Mutating an antibody Fv against a DUF2584 family protein

Our target is a DUF2584 family protein from Cyanophyceae.

Target sequence: MGMPCQVNSILKLKTAKGYPAVLELGSRHEVNKHGYRIFPIDVPLCLVNEHWQAHADVVIDKLTWQQQTTSLQFRIVRVYETPFMMQ

Starting Fv, numbered sequentially along each chain: VH: EVQLVESGGGLVQPGGSLRLSCAASGFRLRTNLIHWVRQAPGKGLEWVASIQLLIGSTSYADSVKGRFTISADTSKNTAYLQMNSLRAEDTAVYYCARLVASPEYNSILLQYWGQGTLVTVSS VL: DIQMTQSPSSLSASVGDRVTITCRASQSISNNVAWYQQKPGKAPKLLIYSASTLQSGVPSRFSGSRSGTDFTLTISSLQPEDFATYYCQQLDSSGRIATFGQGTKVEIK

This is the structural model for those sequences.
Amino acid sequence: MGMPCQVNSILKLKTAKGYPAVLELGSRHEVNKHGYRIFPIDVPLCLVNEHWQAHADVVIDKLTWQQQTTSLQFRIVRVYETPFMMQ
Amino acid sequence: EVQLVESGGGLVQPGGSLRLSCAASGFRLRTNLIHWVRQAPGKGLEWVASIQLLIGSTSYADSVKGRFTISADTSKNTAYLQMNSLRAEDTAVYYCARLVASPEYNSILLQYWGQGTLVTVSS
Amino acid sequence: DIQMTQSPSSLSASVGDRVTITCRASQSISNNVAWYQQKPGKAPKLLIYSASTLQSGVPSRFSGSRSGTDFTLTISSLQPEDFATYYCQQLDSSGRIATFGQGTKVEIK
């Protein structure tokens, strides 16, 4: 059995809580999520908003757990020409 | 090269309407956030409105809420500011500006500005 | 609503003087504070972002700092080309709402 989070090919961020204000190739971002969350490091993840719309791929460069918080540092590595819905 | 070019300014009577355009080049409007900022003659900068196309979000200053509408056409890579019920105090140079995310984490700024278009509201 | 109270509204200084301009936020805000220079008939030009980061191509005599809700722009040795109006500006964390200070006109002599 692998990690307990079986579907961690995505990073879901709310527009009011850490979703990037702009999607620019190579831009770097930091976000905090409540709780201890597990994400792959150094591999592309699909970035989705609270409406499950995907506009970009990101790579998480650093993940830190402290005080019931997951801190993520990530960068935009691809911006889609055509966005799509994740289900 | 990133450029923003405003157009559509002019003279209009109080109560009239005018639509400003902000033509963008060197970046895609769809994945960006655009602000309108105005400056009355001899006065300071005043934020007016913003649009974030990824989520269809618009925001307005209280002074223009209900009278101004910000929109965009991604096929033309152009943002618009529809100004209705214009008043003398709306007289200003109107700038559009592009928000960027800097290389530093959680760092955002209005880096690119157009040269502005003058709107004069006068009897 | 967040207000940015900028002071002074104007100042006169000699070439070579150290000039300090202050912006106070009405409540605790993020580090998304920028400083702009504007000359007559021109669009604002970015000098400082993230409270203290110098924009590329801006002379090193400009610096920014933060202490709590107080943000400061400093020109260490005023030059004739620094004759302009300066604005602070904050962006909320979403980048959708901006607030400008009232501006500071810097006059040489």

All structures and binding effects here are model predictions, and experiments might tell a different story.

Candidate 1. We begin with VH T31→N in CDR-H1, which scores about level with the parent sequence, so threonine stays. Both residues hydrogen-bond to target L23, backbone to backbone, but only threonine packs against it. That packing seems dispensable, perhaps because the backbone bond survives.

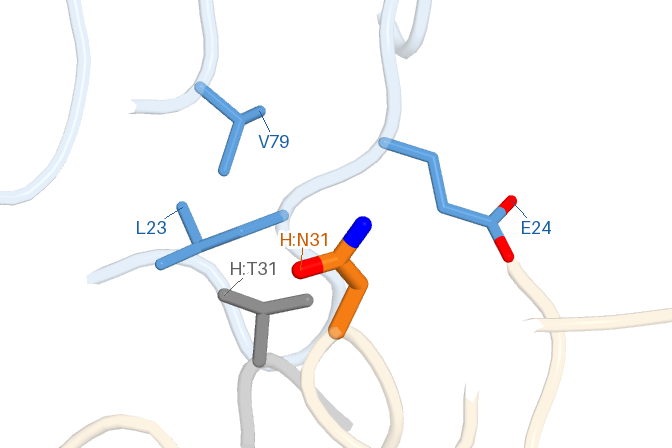
VH T31→N, with the old side chain in gray, the new one in orange and target L23, E24 and V79 in blue. Only one of the repeated predictions is pictured each time, with dashes for its possible hydrogen bonds; the description keeps to bonds found in a majority of the models.

Candidate 2. With VH Y105→M in CDR-H3, the modelled interface improves, and we have a new parent sequence. Methionine lies against the same target residues as tyrosine: R28, H29, E30 and Q73. Next door, VH N106 trades its packing on target E30 for a backbone hydrogen bond with target R28, while VH L54 reaches target Y19. A flexible side chain may settle onto these strands more easily than a rigid ring.

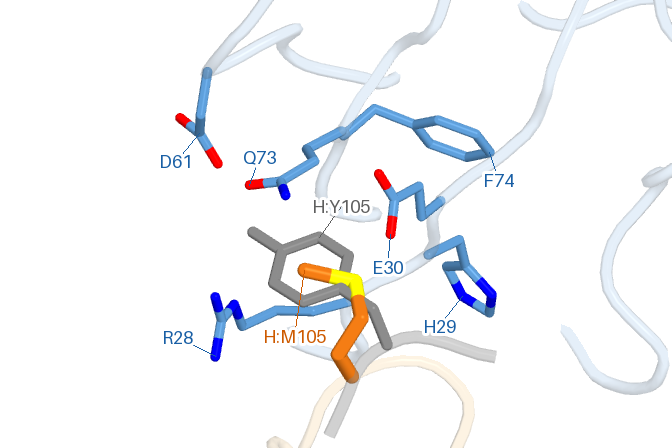
VH Y105→M among target R28, H29, E30 and Q73.

Candidate 3. The CDR-H3 pair VH R98→N and P103→F scores far below the parent sequence. Before, R98 forms a salt bridge with target E24, and P103 only grazes target G26 and R28. Afterwards, the Fv cannot be placed reliably, so we have no new contacts to read. Losing the charge, or the proline's constraint on the loop, could be responsible.

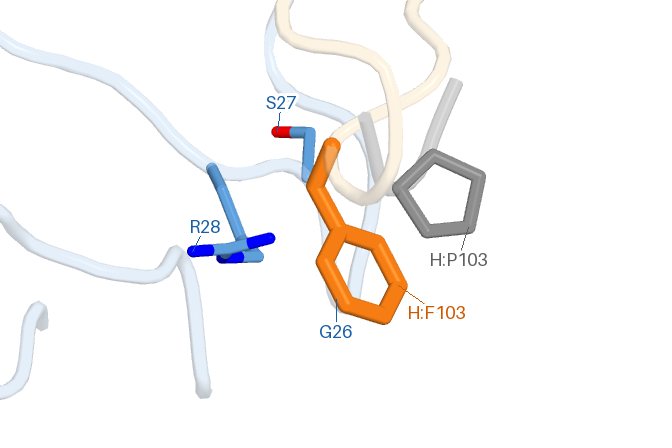
VH P103→F, overlaid on the parent pose, near target G26, S27 and R28.

Candidate 4. Combining VH T31→V with A101→N improves the modelled interface, and both mutations carry forward. Valine keeps the backbone bond and packing with target L23 and adds a hydrophobic contact with target V79. Where alanine merely skims the surface, asparagine hydrogen-bonds to the backbone of target V22 and rests against target S27. VH R28 also meets target V79, and VH N106 reverses its earlier trade. We cannot divide the credit between the two mutations.

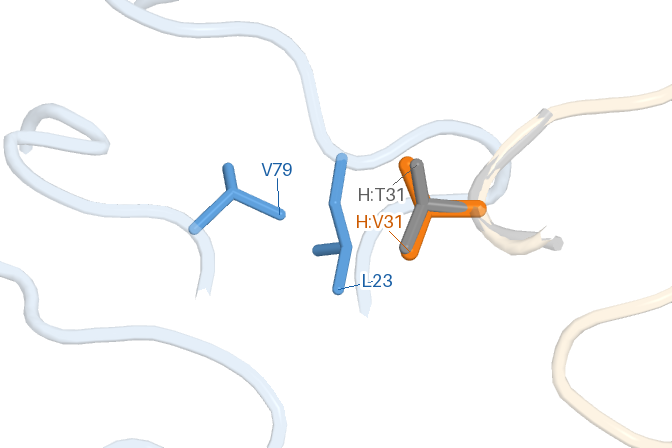
VH T31→V beside target L23 and V79.

Candidate 5. Next come VH N101→E and N106→E, and the modelled interface deteriorates sharply, leaving no dependable pose. In the parent sequence, these asparagines hydrogen-bond to the target backbone at V22 and E30. Glutamate's charged side chain cannot donate such bonds, and it may also be repelled by target E24 and E30.

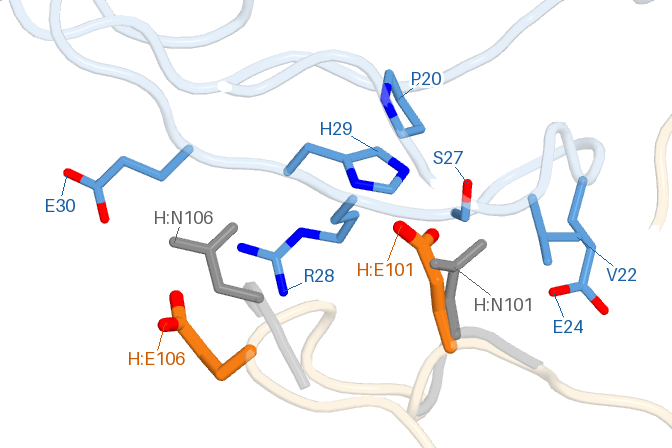
VH N101→E and N106→E, overlaid on the parent pose, with target V22, E24, S27 and E30.

Candidate 6. VH L99→R, also in CDR-H3, scores far below the parent sequence. Leucine sits against target V22, whereas with arginine the whole arrangement becomes uncertain. A long, charged side chain probably suits this hydrophobic spot poorly.

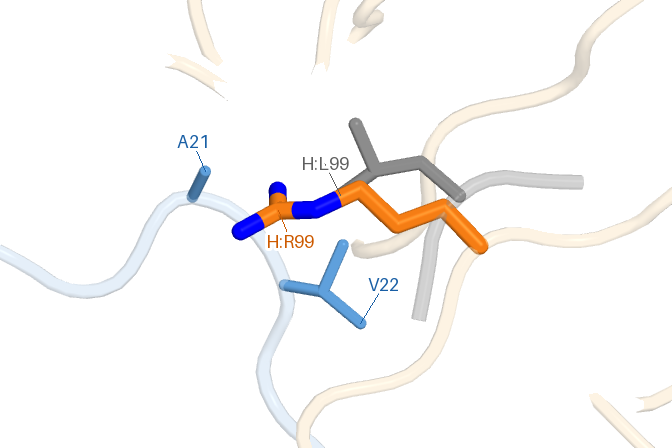
VH L99→R near target A21 and V22.

Candidate 7. What about VH N106→Q? The modelled interface deteriorates severely, again without a trustworthy pose. Asparagine packs against target E30 and bonds to its backbone. Glutamine offers the same amide one carbon farther out, which suggests that reach matters here.

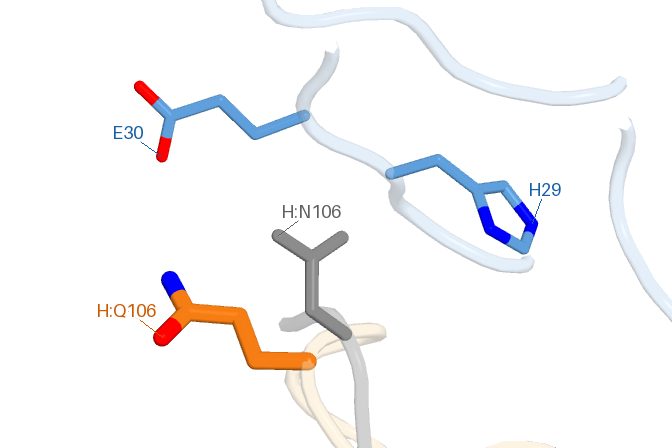
VH N106→Q, overlaid on the parent pose, beside target H29 and E30.

Candidate 8. Back in CDR-H1, VH R30→M scores below the parent sequence. Arginine hydrogen-bonds to target H55 and the backbone of target Y80, and leans on target P83. Methionine only brushes H55, and VH R28 loses both its packing on target V79 and its salt bridge to target E81. The polar tip of R30 may therefore steady this whole stretch of the loop.

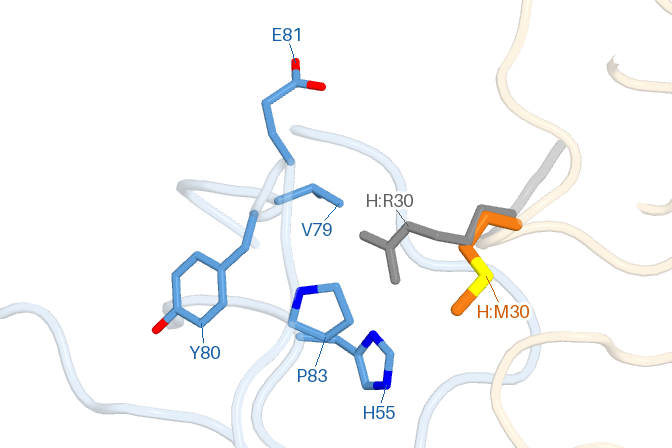
VH R30→M with target H55, V79, Y80, E81 and P83.

Candidate 9. With VH N32→L, the modelled interface deteriorates. Both residues make only glancing contact with target V22, but the neighbours change. VH V31 loses its backbone bond to target L23, and VH R28 again lets go of target V79 and E81. Leucine may be disturbing the shape of CDR-H1.

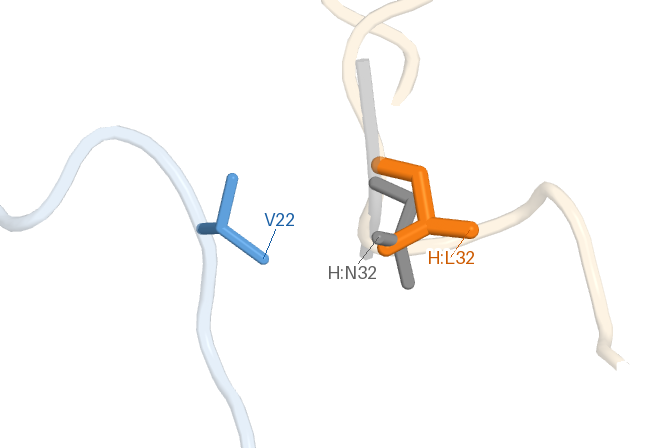
VH N32→L near target V22.

Candidate 10. VH L33→I in CDR-H1 and I55→F in CDR-H2 together score above the parent sequence and replace it. Isoleucine packs against target A21 and V22, which leucine hardly reaches. Phenylalanine keeps the contact with target T15 and extends to target Y19. Fuller nonpolar packing on this target loop is a plausible reason, though either mutation could supply the gain.

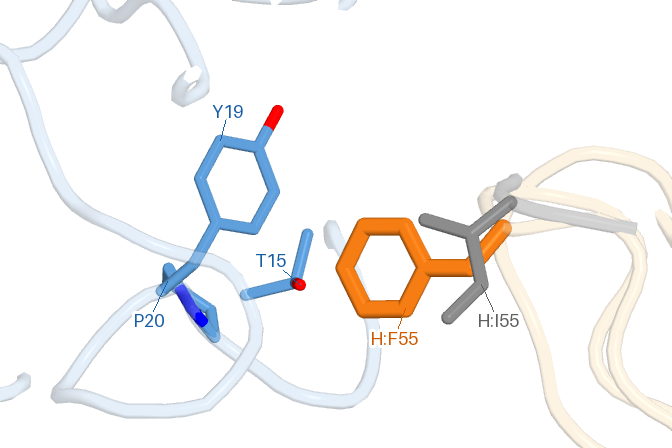
VH I55→F with target T15, Y19 and P20.

Candidate 11. VH L99→F scores below the new parent sequence. The ring retains leucine's contact with target V22 and adds target A21, so the contacts do not explain the decline. Touching more of the target does not guarantee a better fit.

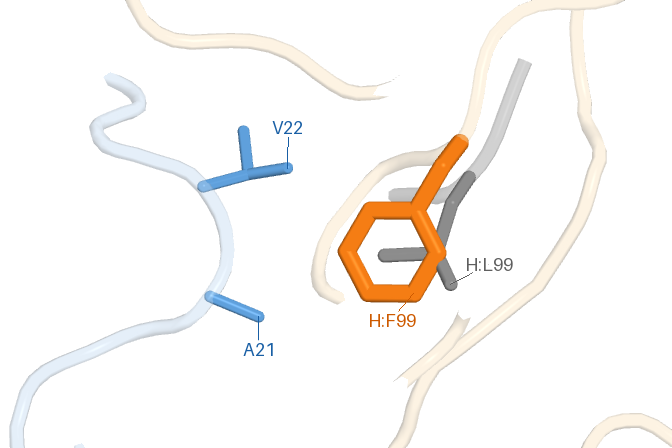
VH L99→F beside target A21 and V22.

Candidate 12. When VH R98→Y accompanies L99→I, the modelled interface deteriorates. Isoleucine still meets target V22, but tyrosine forfeits the salt bridge to target E24 and finds no lasting contact. VH L54 also slips off target Y19. The missing charge is a likely cause, although isoleucine may contribute.

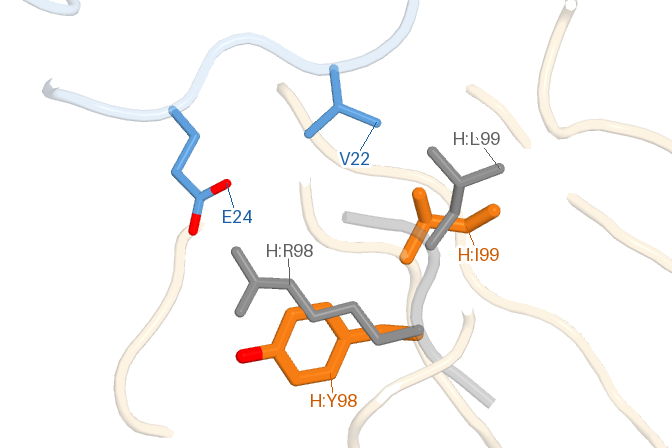
VH R98→Y and L99→I with target V22 and E24.

Candidate 13. VH N32→S scores above the parent sequence and is kept. Asparagine skirts target V22 and L23, and serine skirts only V22, but over in CDR-H3, VH V100 now packs against target E24. Taken with the leucine result, this suggests that a small residue at position 32 gives the surrounding loops room to settle.

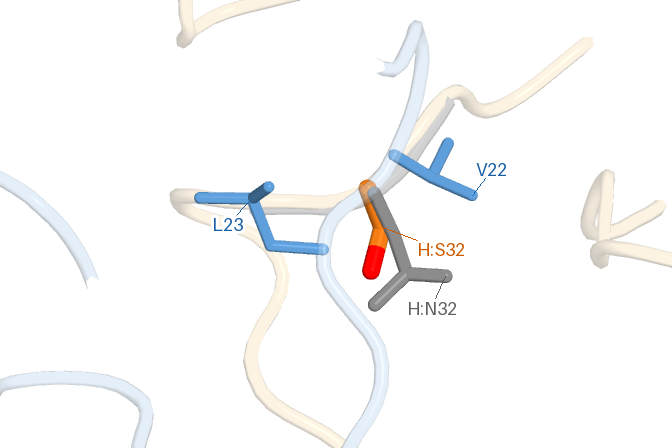
VH N32→S near target V22 and L23.

Candidate 14. Pairing VH I33→L with R98→I makes the modelled interface deteriorate markedly. Leucine holds target A21 but loses V22, and isoleucine leaves target E24 without its salt bridge. Hydrogen bonds also vanish from VH R28 to target V79 and Y80, and from VH R30 to target H55. Every candidate lacking VH R98 scores below its parent sequence, which points to the salt bridge, though each carries a second mutation.

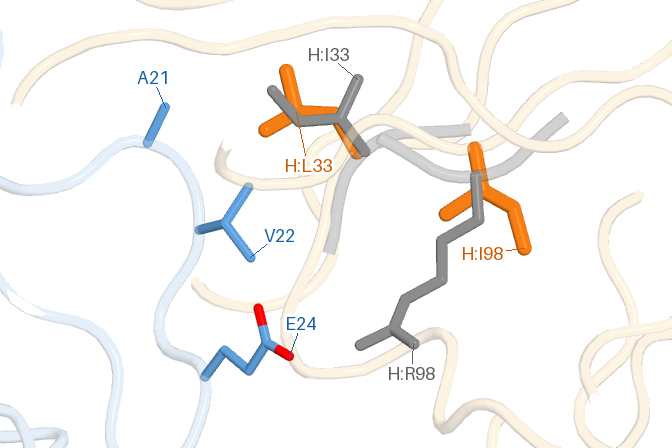
VH I33→L and R98→I with target A21, V22 and E24.

Candidate 15. VH R30→T with L54→I, the latter in CDR-H2, scores far below the parent sequence. Isoleucine preserves leucine's packing on target Y19, L23 and H55, whereas threonine keeps none of arginine's contacts. VH R28 loses its bonds to the target backbone and VH I33 leaves target V22, though VH F55 gains target N49. Candidate 8 makes the lost arginine our main suspect, without clearing isoleucine.

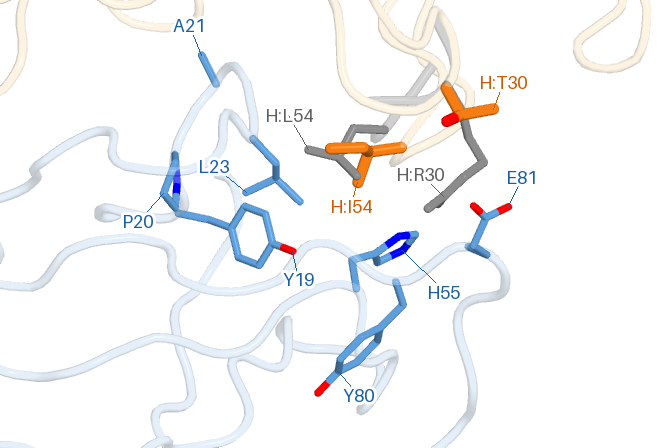
VH R30→T and L54→I with target Y19, L23, H55 and Y80.

The best design overall is candidate 13, which scores far above the start and has a confidently predicted interface. It carries VH T31→V, N32→S, L33→I, I55→F, A101→N and Y105→M.

Final sequence: VH: EVQLVESGGGLVQPGGSLRLSCAASGFRLRVSIIHWVRQAPGKGLEWVASIQLLFGSTSYADSVKGRFTISADTSKNTAYLQMNSLRAEDTAVYYCARLVNSPEMNSILLQYWGQGTLVTVSS VL: DIQMTQSPSSLSASVGDRVTITCRASQSISNNVAWYQQKPGKAPKLLIYSASTLQSGVPSRFSGSRSGTDFTLTISSLQPEDFATYYCQQLDSSGRIATFGQGTKVEIK

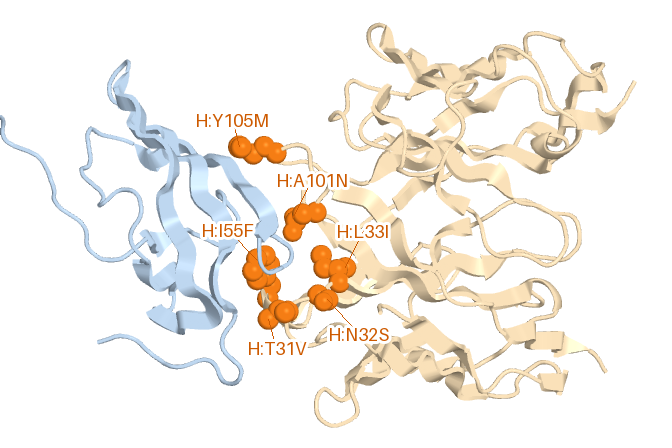
The final complex, with the target in pale blue, the Fv in pale orange and the side chains that differ from the start as orange spheres.

So what does this target want from a binder? The predictions favor an interface carried by VH, with hydrophobic V31, I33, L54, F55 and L99 covering the target loop residues from T15 to L23. Around them they favor hydrogen-bond donors and positive charge: VH R28 for target E81, R30 for target H55 and Y80, and R98 for target E24. The amides of VH Q52, N101 and N106 engage the target backbone at A21, V22 and E30, respectively. Flexible methionine is preferred to tyrosine at VH 105, and small serine to asparagine or leucine at VH 32.

Within VH, the predictions argue against replacing R30 or R98, putting arginine or phenylalanine at 99, lengthening N106, or making 101 and 106 acidic together.